# An antibody Fv against ribosomal protein S19, one candidate at a time

Our target was 40S ribosomal protein S19 from Euryarchaeota: MQKRQIDIVKNHILRRFLNKTMIGMNYVNRQNIHVKKIGGDIVQKAIDELIKDGFLETHHKDCISINPRMLKSIGEHLEKS

Our starting binder was this antibody Fv: VH: EVQLVQSGAEVKKPGSSVKVSCKASGGTFSDYIISWVRQAPGQGLEWMGGIDPYDGYTNYAQKFQGRVTITADESTSTAYMELSSLRSEDTAVYYCARFDDIHFGFGSWGQGTLVTVSS VL: NFMLTQPHSVSESPGKTVTISCTRSSGSIGSIAVYWYQQRPGSAPTTVIYRDDKRPSGVPDRFSGSIDSSSNSASLTISGLKTEDEADYYCQSIDISVRSAVFGGGTKLTVL

The site had a basic side, with target R16, K20 and K36, a nonpolar patch around L18, I23 and L71, and an acidic edge at E76 and E79. Binder residues here carry the label VH or VL, and are numbered sequentially along each chain.

Every structure and outcome you will meet was computed, and none was measured. Each candidate was made from the best design so far, the parent, and compared with it.

## CDR-L1 and the VH loops

We began with VL S31T, at a CDR-L1 serine that only grazed target L71. The candidate was predicted to be a hit comparable to the parent, which stayed. Threonine grazed the same residue, so its extra methyl group probably had little to engage.

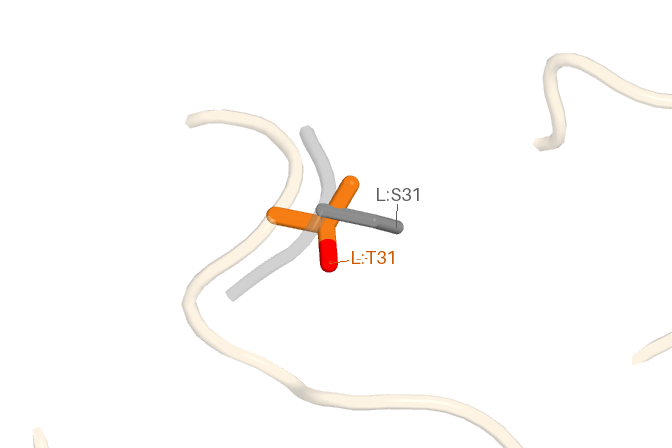
VL S31T is shown with the old side chain gray and the new one orange; target residues, blue in close-ups, are too distant to appear here. Each close-up shows one of several predicted models, with close polar atoms joined by dashes; the text follows the consensus of the predictions, so the two can differ.

Next came VH D101V with VH H103L, both in CDR-H3. The aspartate had brushed target R15 and L18, while the histidine had no lasting partner. With these swaps, predicted binding held steady, and we kept the parent. Valine rested against target R15 and leucine skimmed E79, but VH D31 lost its backbone hydrogen bond to target R16. Gains and losses may have cancelled.

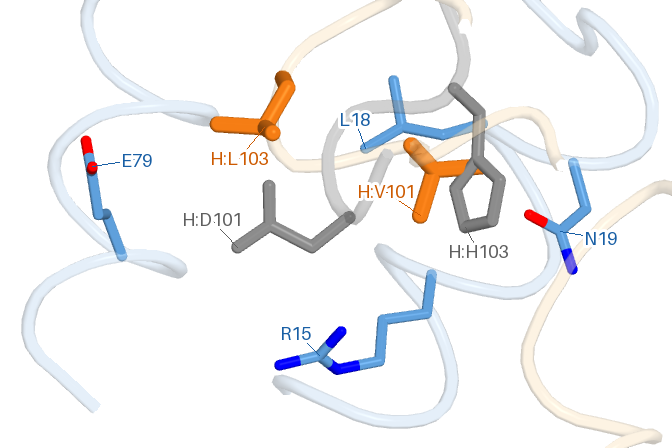
VH D101V and H103L appear with target R15, L18, N19 and E79, the old binder laid onto the new pose.

VH F104I was paired with VL Y50N. The phenylalanine had lain against target L18, I23 and L71, and the framework tyrosine just reached E79. Of parent and candidate, the better predicted binder was the parent. The model could not place the candidate reliably. Smaller side chains may have covered the surface less well, though neither swap can be blamed alone.

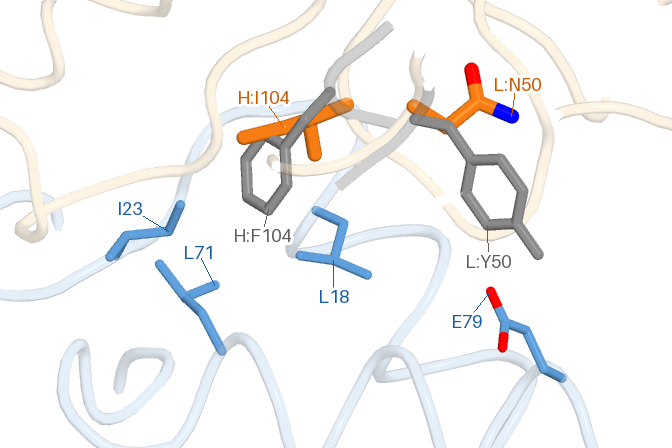
VH F104I and VL Y50N appear with target L18, I23, L71 and E79.

Then came VH Y54F with VH I102Y. The CDR-H2 tyrosine had hydrogen-bonded to target H12 and nestled among H12, R16 and K36; the isoleucine lay on target G75. Taken together, the swaps appeared to disfavor binding in the model, and were dropped. No dependable pose emerged. Losing the hydroxyl could have mattered, as could pressing a large ring against the helix at target G75.

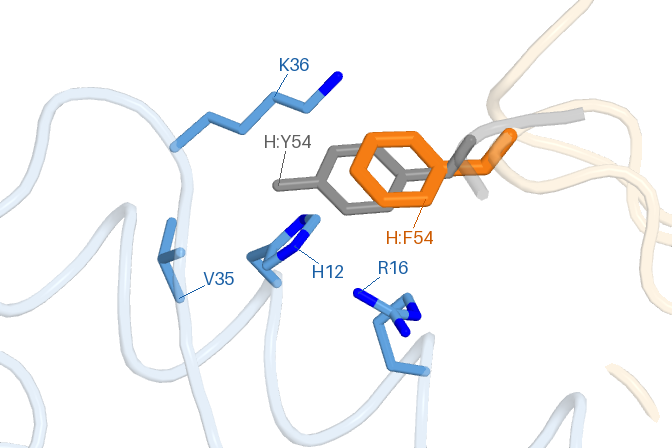
VH Y54F is shown among target H12, R16, V35 and K36.

Another candidate combined VH D55Y with VH H103N. The aspartate had formed a salt bridge with target K20, and the histidine still had no partner. The predicted interaction suffered badly, so the parent stayed. With the pose uncertain, we can only suspect the loss of the negative charge facing that lysine.

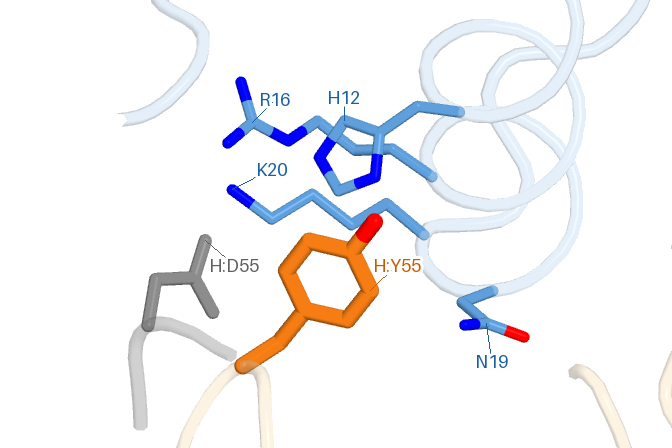
VH D55Y is shown with target H12, R16, N19 and K20.

## CDR-H3 and CDR-L3

VH H103V changed that unengaged histidine by itself. The computed binding outlook was positive, and this became the parent. Valine lightly met target G75, VH I102 came off that glycine, and VL R99 gained a hydrogen bond to target T21. With so little direct contact, the compact nonpolar side chain may have helped by changing how the loop sat.

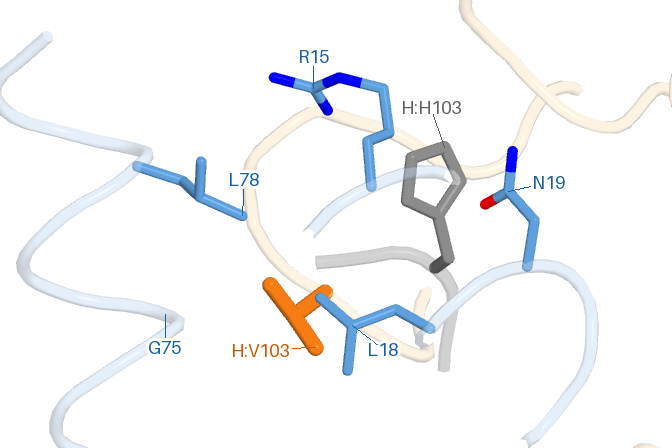
VH H103V appears with target R15, L18, N19, G75 and L78.

VH D100Q replaced an aspartate that had no consistent contact with the target. The candidate was predicted to be a stronger hit than the parent, and was carried forward. Glutamine brushed target N19, while VL R99 traded its hydrogen bond to target T21 for packing against N26, and VH F104 left target L18. These mixed changes do not clearly explain the gain.

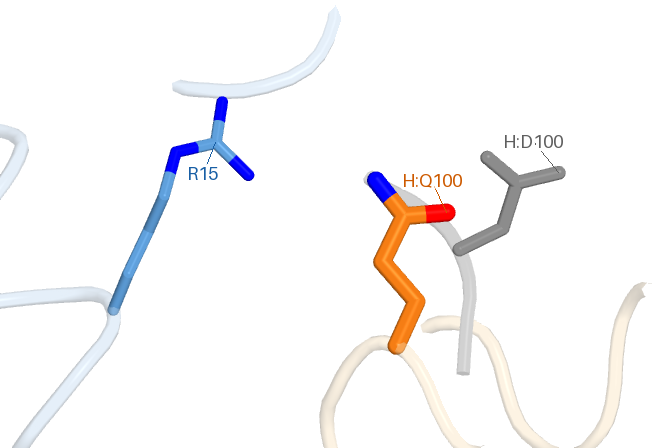
VH D100Q is shown beside target R15.

Next were VH F104Y and VL R99K. In this parent, the phenylalanine leaned on target E79; the arginine lay against target T21 and N26 and hydrogen-bonded to the K20 backbone. With the pair, predicted binding weakened, and the parent stayed. Tyrosine added a hydrogen bond to the backbone of target E79, but lysine no longer covered N26, and VL D52 lost a salt bridge to target K72. The new bond apparently did not repay those losses.

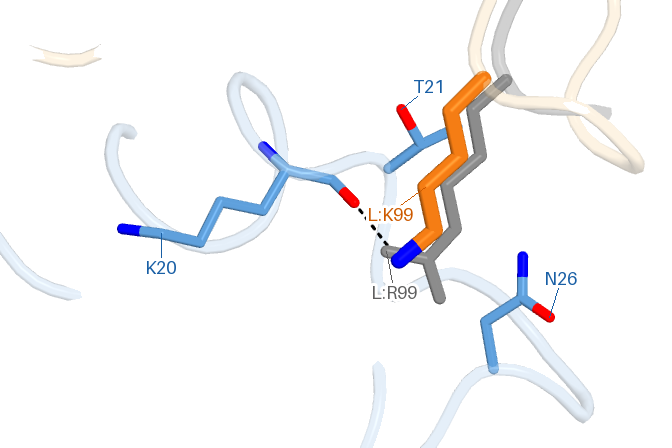
VL R99K appears with target K20, T21 and N26.

## Around target L18, N19 and K20

VH Y57N replaced a CDR-H2 tyrosine that rested on target K20. Of the two designs, the better predicted binder was the parent, by a wide margin. Asparagine hardly reached the lysine, and VL I96 lost its hold on target I23 and N26. A ring can lie along the hydrocarbon part of a lysine, which a short amide probably could not match.

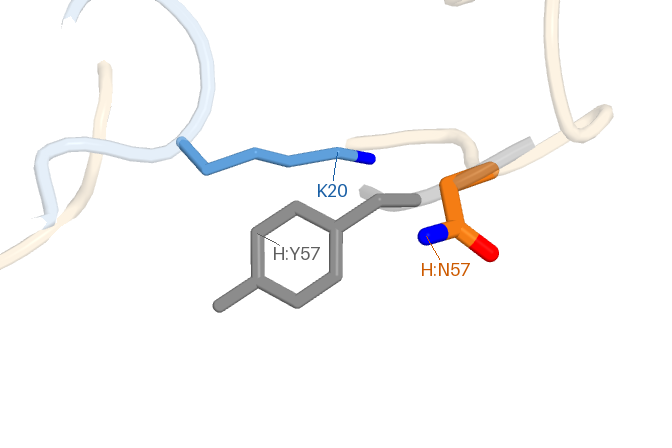
VH Y57N is shown beside target K20.

VH Y32L came with VH D101M. The CDR-H1 tyrosine had grazed target N19, and the aspartate now sat against L18. Together, the swaps appeared to favor binding in the model, and both were kept. The pose shifted: leucine had no stable contact, while methionine lay on target L18 and its backbone hydrogen-bonded to N19. VH S30 also gained a hydrogen bond to target K36. Methionine plausibly suited a leucine neighbor better than a carboxylate did, though neither swap was tested alone.

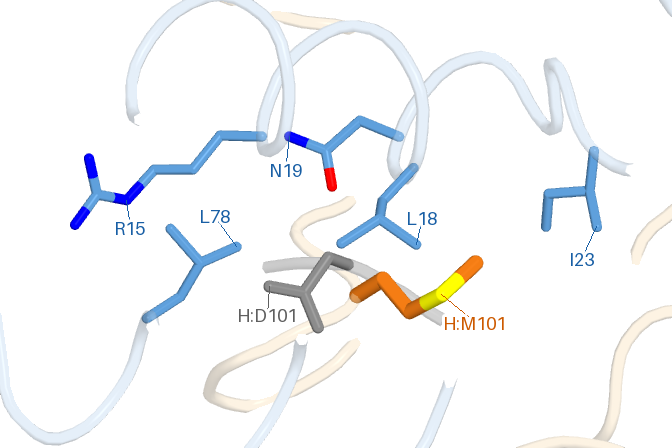
VH D101M appears with target R15, L18, N19, I23 and L78.

VH Y57N was then tried on this new parent, where the tyrosine still lay on target K20. The modelled interaction suffered greatly, and the swap was dropped. This time there was no trustworthy pose, but the result suggested that the shifted interface still depended on the ring.

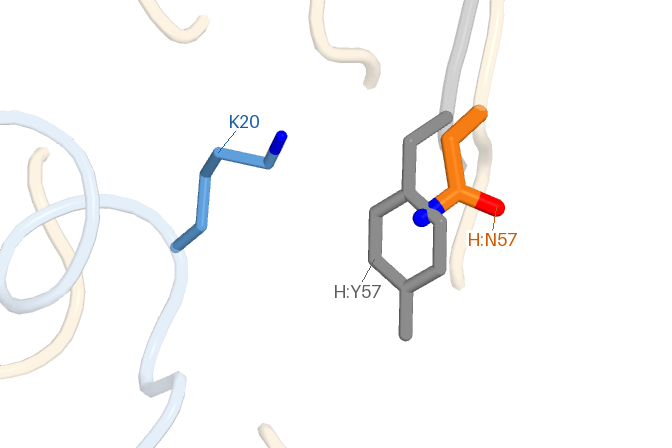
VH Y57N is shown with target K20, the variant laid onto the earlier design's pose.

## The VL side and its VH neighbors

The next candidate joined VH M101D to VL R51S. The methionine had contacted target L18 and N19; the CDR-L2 arginine lay over target G75 and formed a salt bridge with E79. The predicted binding outlook was strongly negative, and the parent stayed. The pose was unresolved. Both swaps made the binder more negative, one removing a partner for an acid and the other putting charge beside a leucine, so either could have contributed.

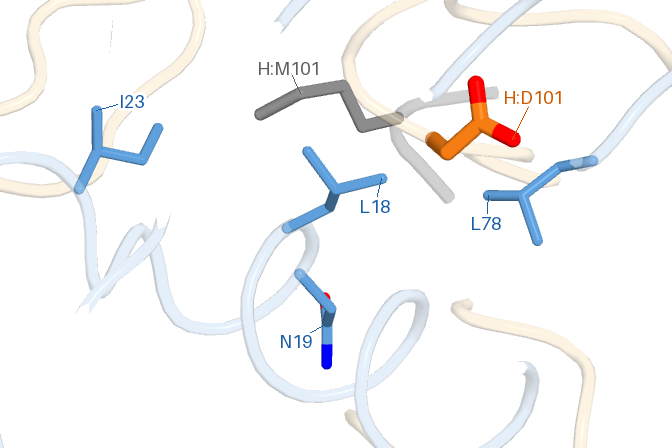
VH M101D appears with target L18, N19, I23 and L78.

VL Y50P was combined with VL I96P. By now the tyrosine both lay against and hydrogen-bonded to target E79. The CDR-L3 isoleucine covered target T21 and I23, with a backbone hydrogen bond to N26. This candidate was predicted to be a far weaker hit than the parent and was set aside, with no reliable placement. Proline lacks a backbone NH and restricts the chain, so it may have distorted either site.

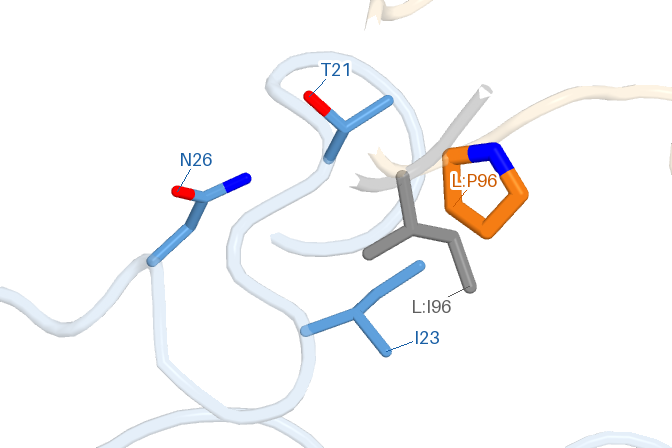
VL I96P is shown with target T21, I23 and N26.

Then came VL R51Y with VL I94Q. The arginine had engaged target G75 and E79, whereas the isoleucine only skimmed T21. With these swaps, predicted binding weakened sharply, and we kept the parent. Again the model settled on no firm pose. Tyrosine offers bulk without positive charge, so the lost salt bridge is a reasonable suspect, although the glutamine may share the blame.

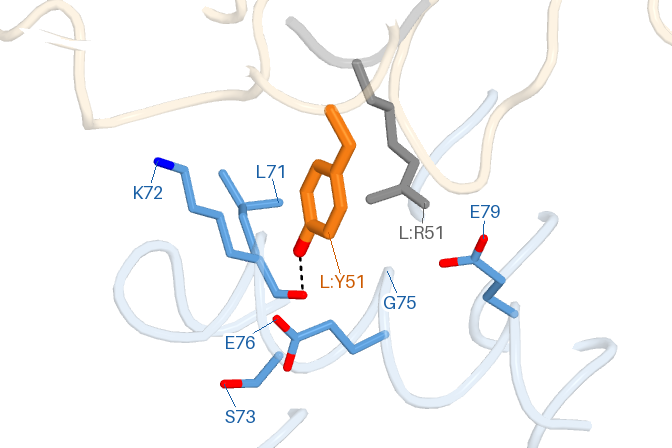
VL R51Y appears with target L71, K72, S73, G75, E76 and E79.

VH I33V was paired with VL I94F. The VH isoleucine had pressed against target N19 and K20, and the VL isoleucine grazed T21. Of parent and candidate, the better predicted binder was the candidate, which became the parent. Valine only brushed target N19, as phenylalanine did T21, but the pose shifted. VH D52 exchanged its contacts with target K20 for a hydrogen bond to N19, VH Y54 settled back against target H12, and VH F104 returned to target L18. The benefit probably came from this reseating, and cannot be assigned to one swap.

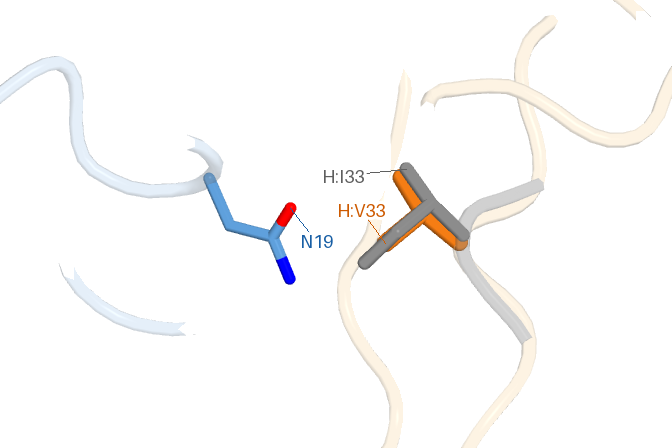
VH I33V is shown with target N19, the old binder laid onto the new pose.

## Along target R15 to I23

VH M101T came with VL I96L. In the new pose, methionine just reached target R15, while isoleucine covered T21 and I23. As a pair, the swaps appeared to disfavor binding in the model, and were not kept. Threonine lay against target N19 and hydrogen-bonded to it, but leucine held only I23, and VH I102 came away from target E79. The lost packing may have outweighed the polar gain.

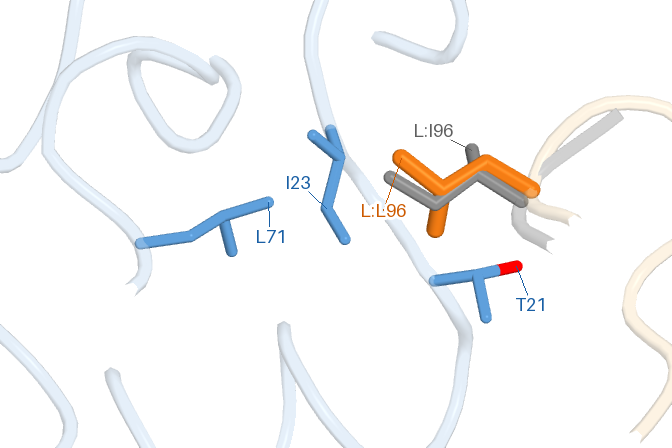
VL I96L appears with target T21, I23 and L71.

VH M101T was also combined with VH Y57N, changing the methionine near target R15 and the tyrosine on K20. The predicted interaction suffered severely, and the parent stayed. Threonine again bonded to target N19, but asparagine found no lasting partner, and VH F104 slipped off target I23. Given the earlier single swaps, losing the tyrosine probably accounted for much of the drop.

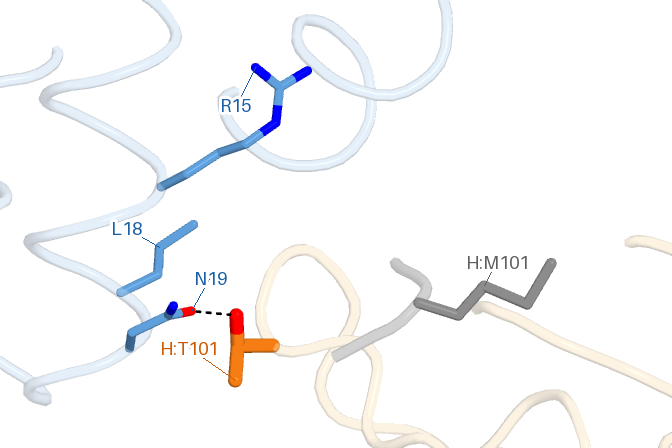
VH M101T is shown with target R15, L18 and N19, the old binder laid onto the new pose.

VH Y57N was then made alone on the same parent, again replacing the ring on target K20. The computed binding outlook was strongly negative, and the swap was rejected. Asparagine made no stable contact, and VH F104 again lost target I23. The large predicted loss therefore needed no help from threonine; the tyrosine may have steadied packing beyond its own contact.

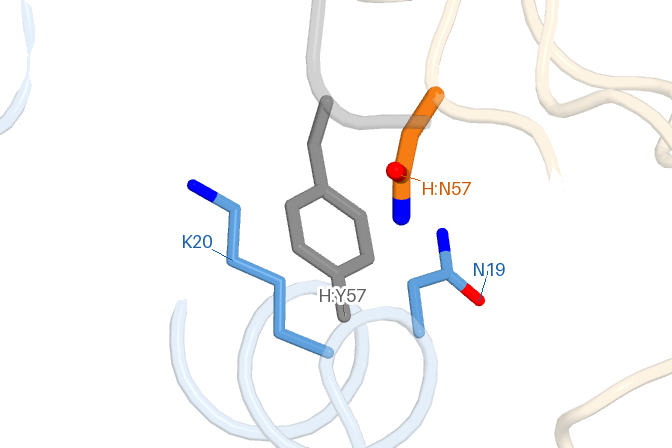
VH Y57N appears with target N19 and K20.

## The whole interface

The best design carried VH Y32L, I33V, D100Q, D101M and H103V, together with VL I94F. It was predicted to bind far better than the start, with a confidently modelled interface.

Here is its sequence: VH: EVQLVQSGAEVKKPGSSVKVSCKASGGTFSDLVISWVRQAPGQGLEWMGGIDPYDGYTNYAQKFQGRVTITADESTSTAYMELSSLRSEDTAVYYCARFQMIVFGFGSWGQGTLVTVSS VL: NFMLTQPHSVSESPGKTVTISCTRSSGSIGSIAVYWYQQRPGSAPTTVIYRDDKRPSGVPDRFSGSIDSSSNSASLTISGLKTEDEADYYCQSFDISVRSAVFGGGTKLTVL

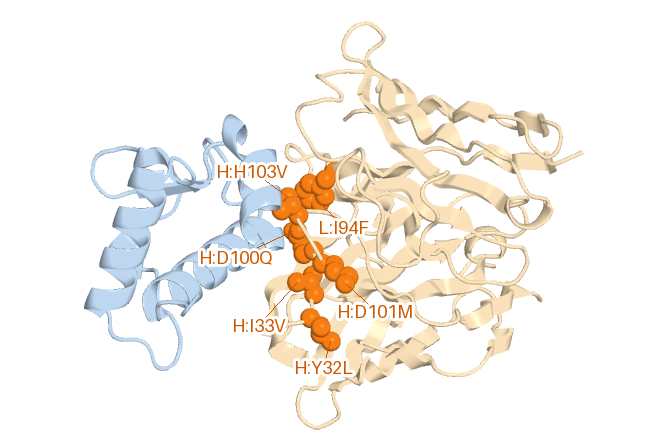
The whole complex shows the target in pale blue and the binder in pale orange, with side chains that differ from the start as orange spheres.

So what did this target want? On its basic side, the predictions favored acids alongside aromatic rings: VH D52 facing target R16, VH D55 and Y57 on target K20, and VH Y54 against target H12, R16 and K36. The evidence was clearest for VH Y57, which was changed by itself on several parents.

Across the middle, they favored nonpolar side chains, with VH V103 and F104 on target L18, and VH F104 and VL I96 on target I23. Nearby, they preferred neutral glutamine to aspartate at VH 100 and, on the evidence of paired swaps, methionine at VH 101. On the far side, the favored design matched charges, with VL R51 bridging target E76 and E79 and VL D52 meeting target K72, while VL Y50 hydrogen-bonded to target E79.

The predictions argued most directly against a short amide at VH 57. Paired swaps also cautioned against removing the charge at VH 55 or VL 51, replacing VH F104, and putting proline at VL 50 and 96. Finally, an added hydrogen bond was no guarantee of a better prediction when packing was lost along with it.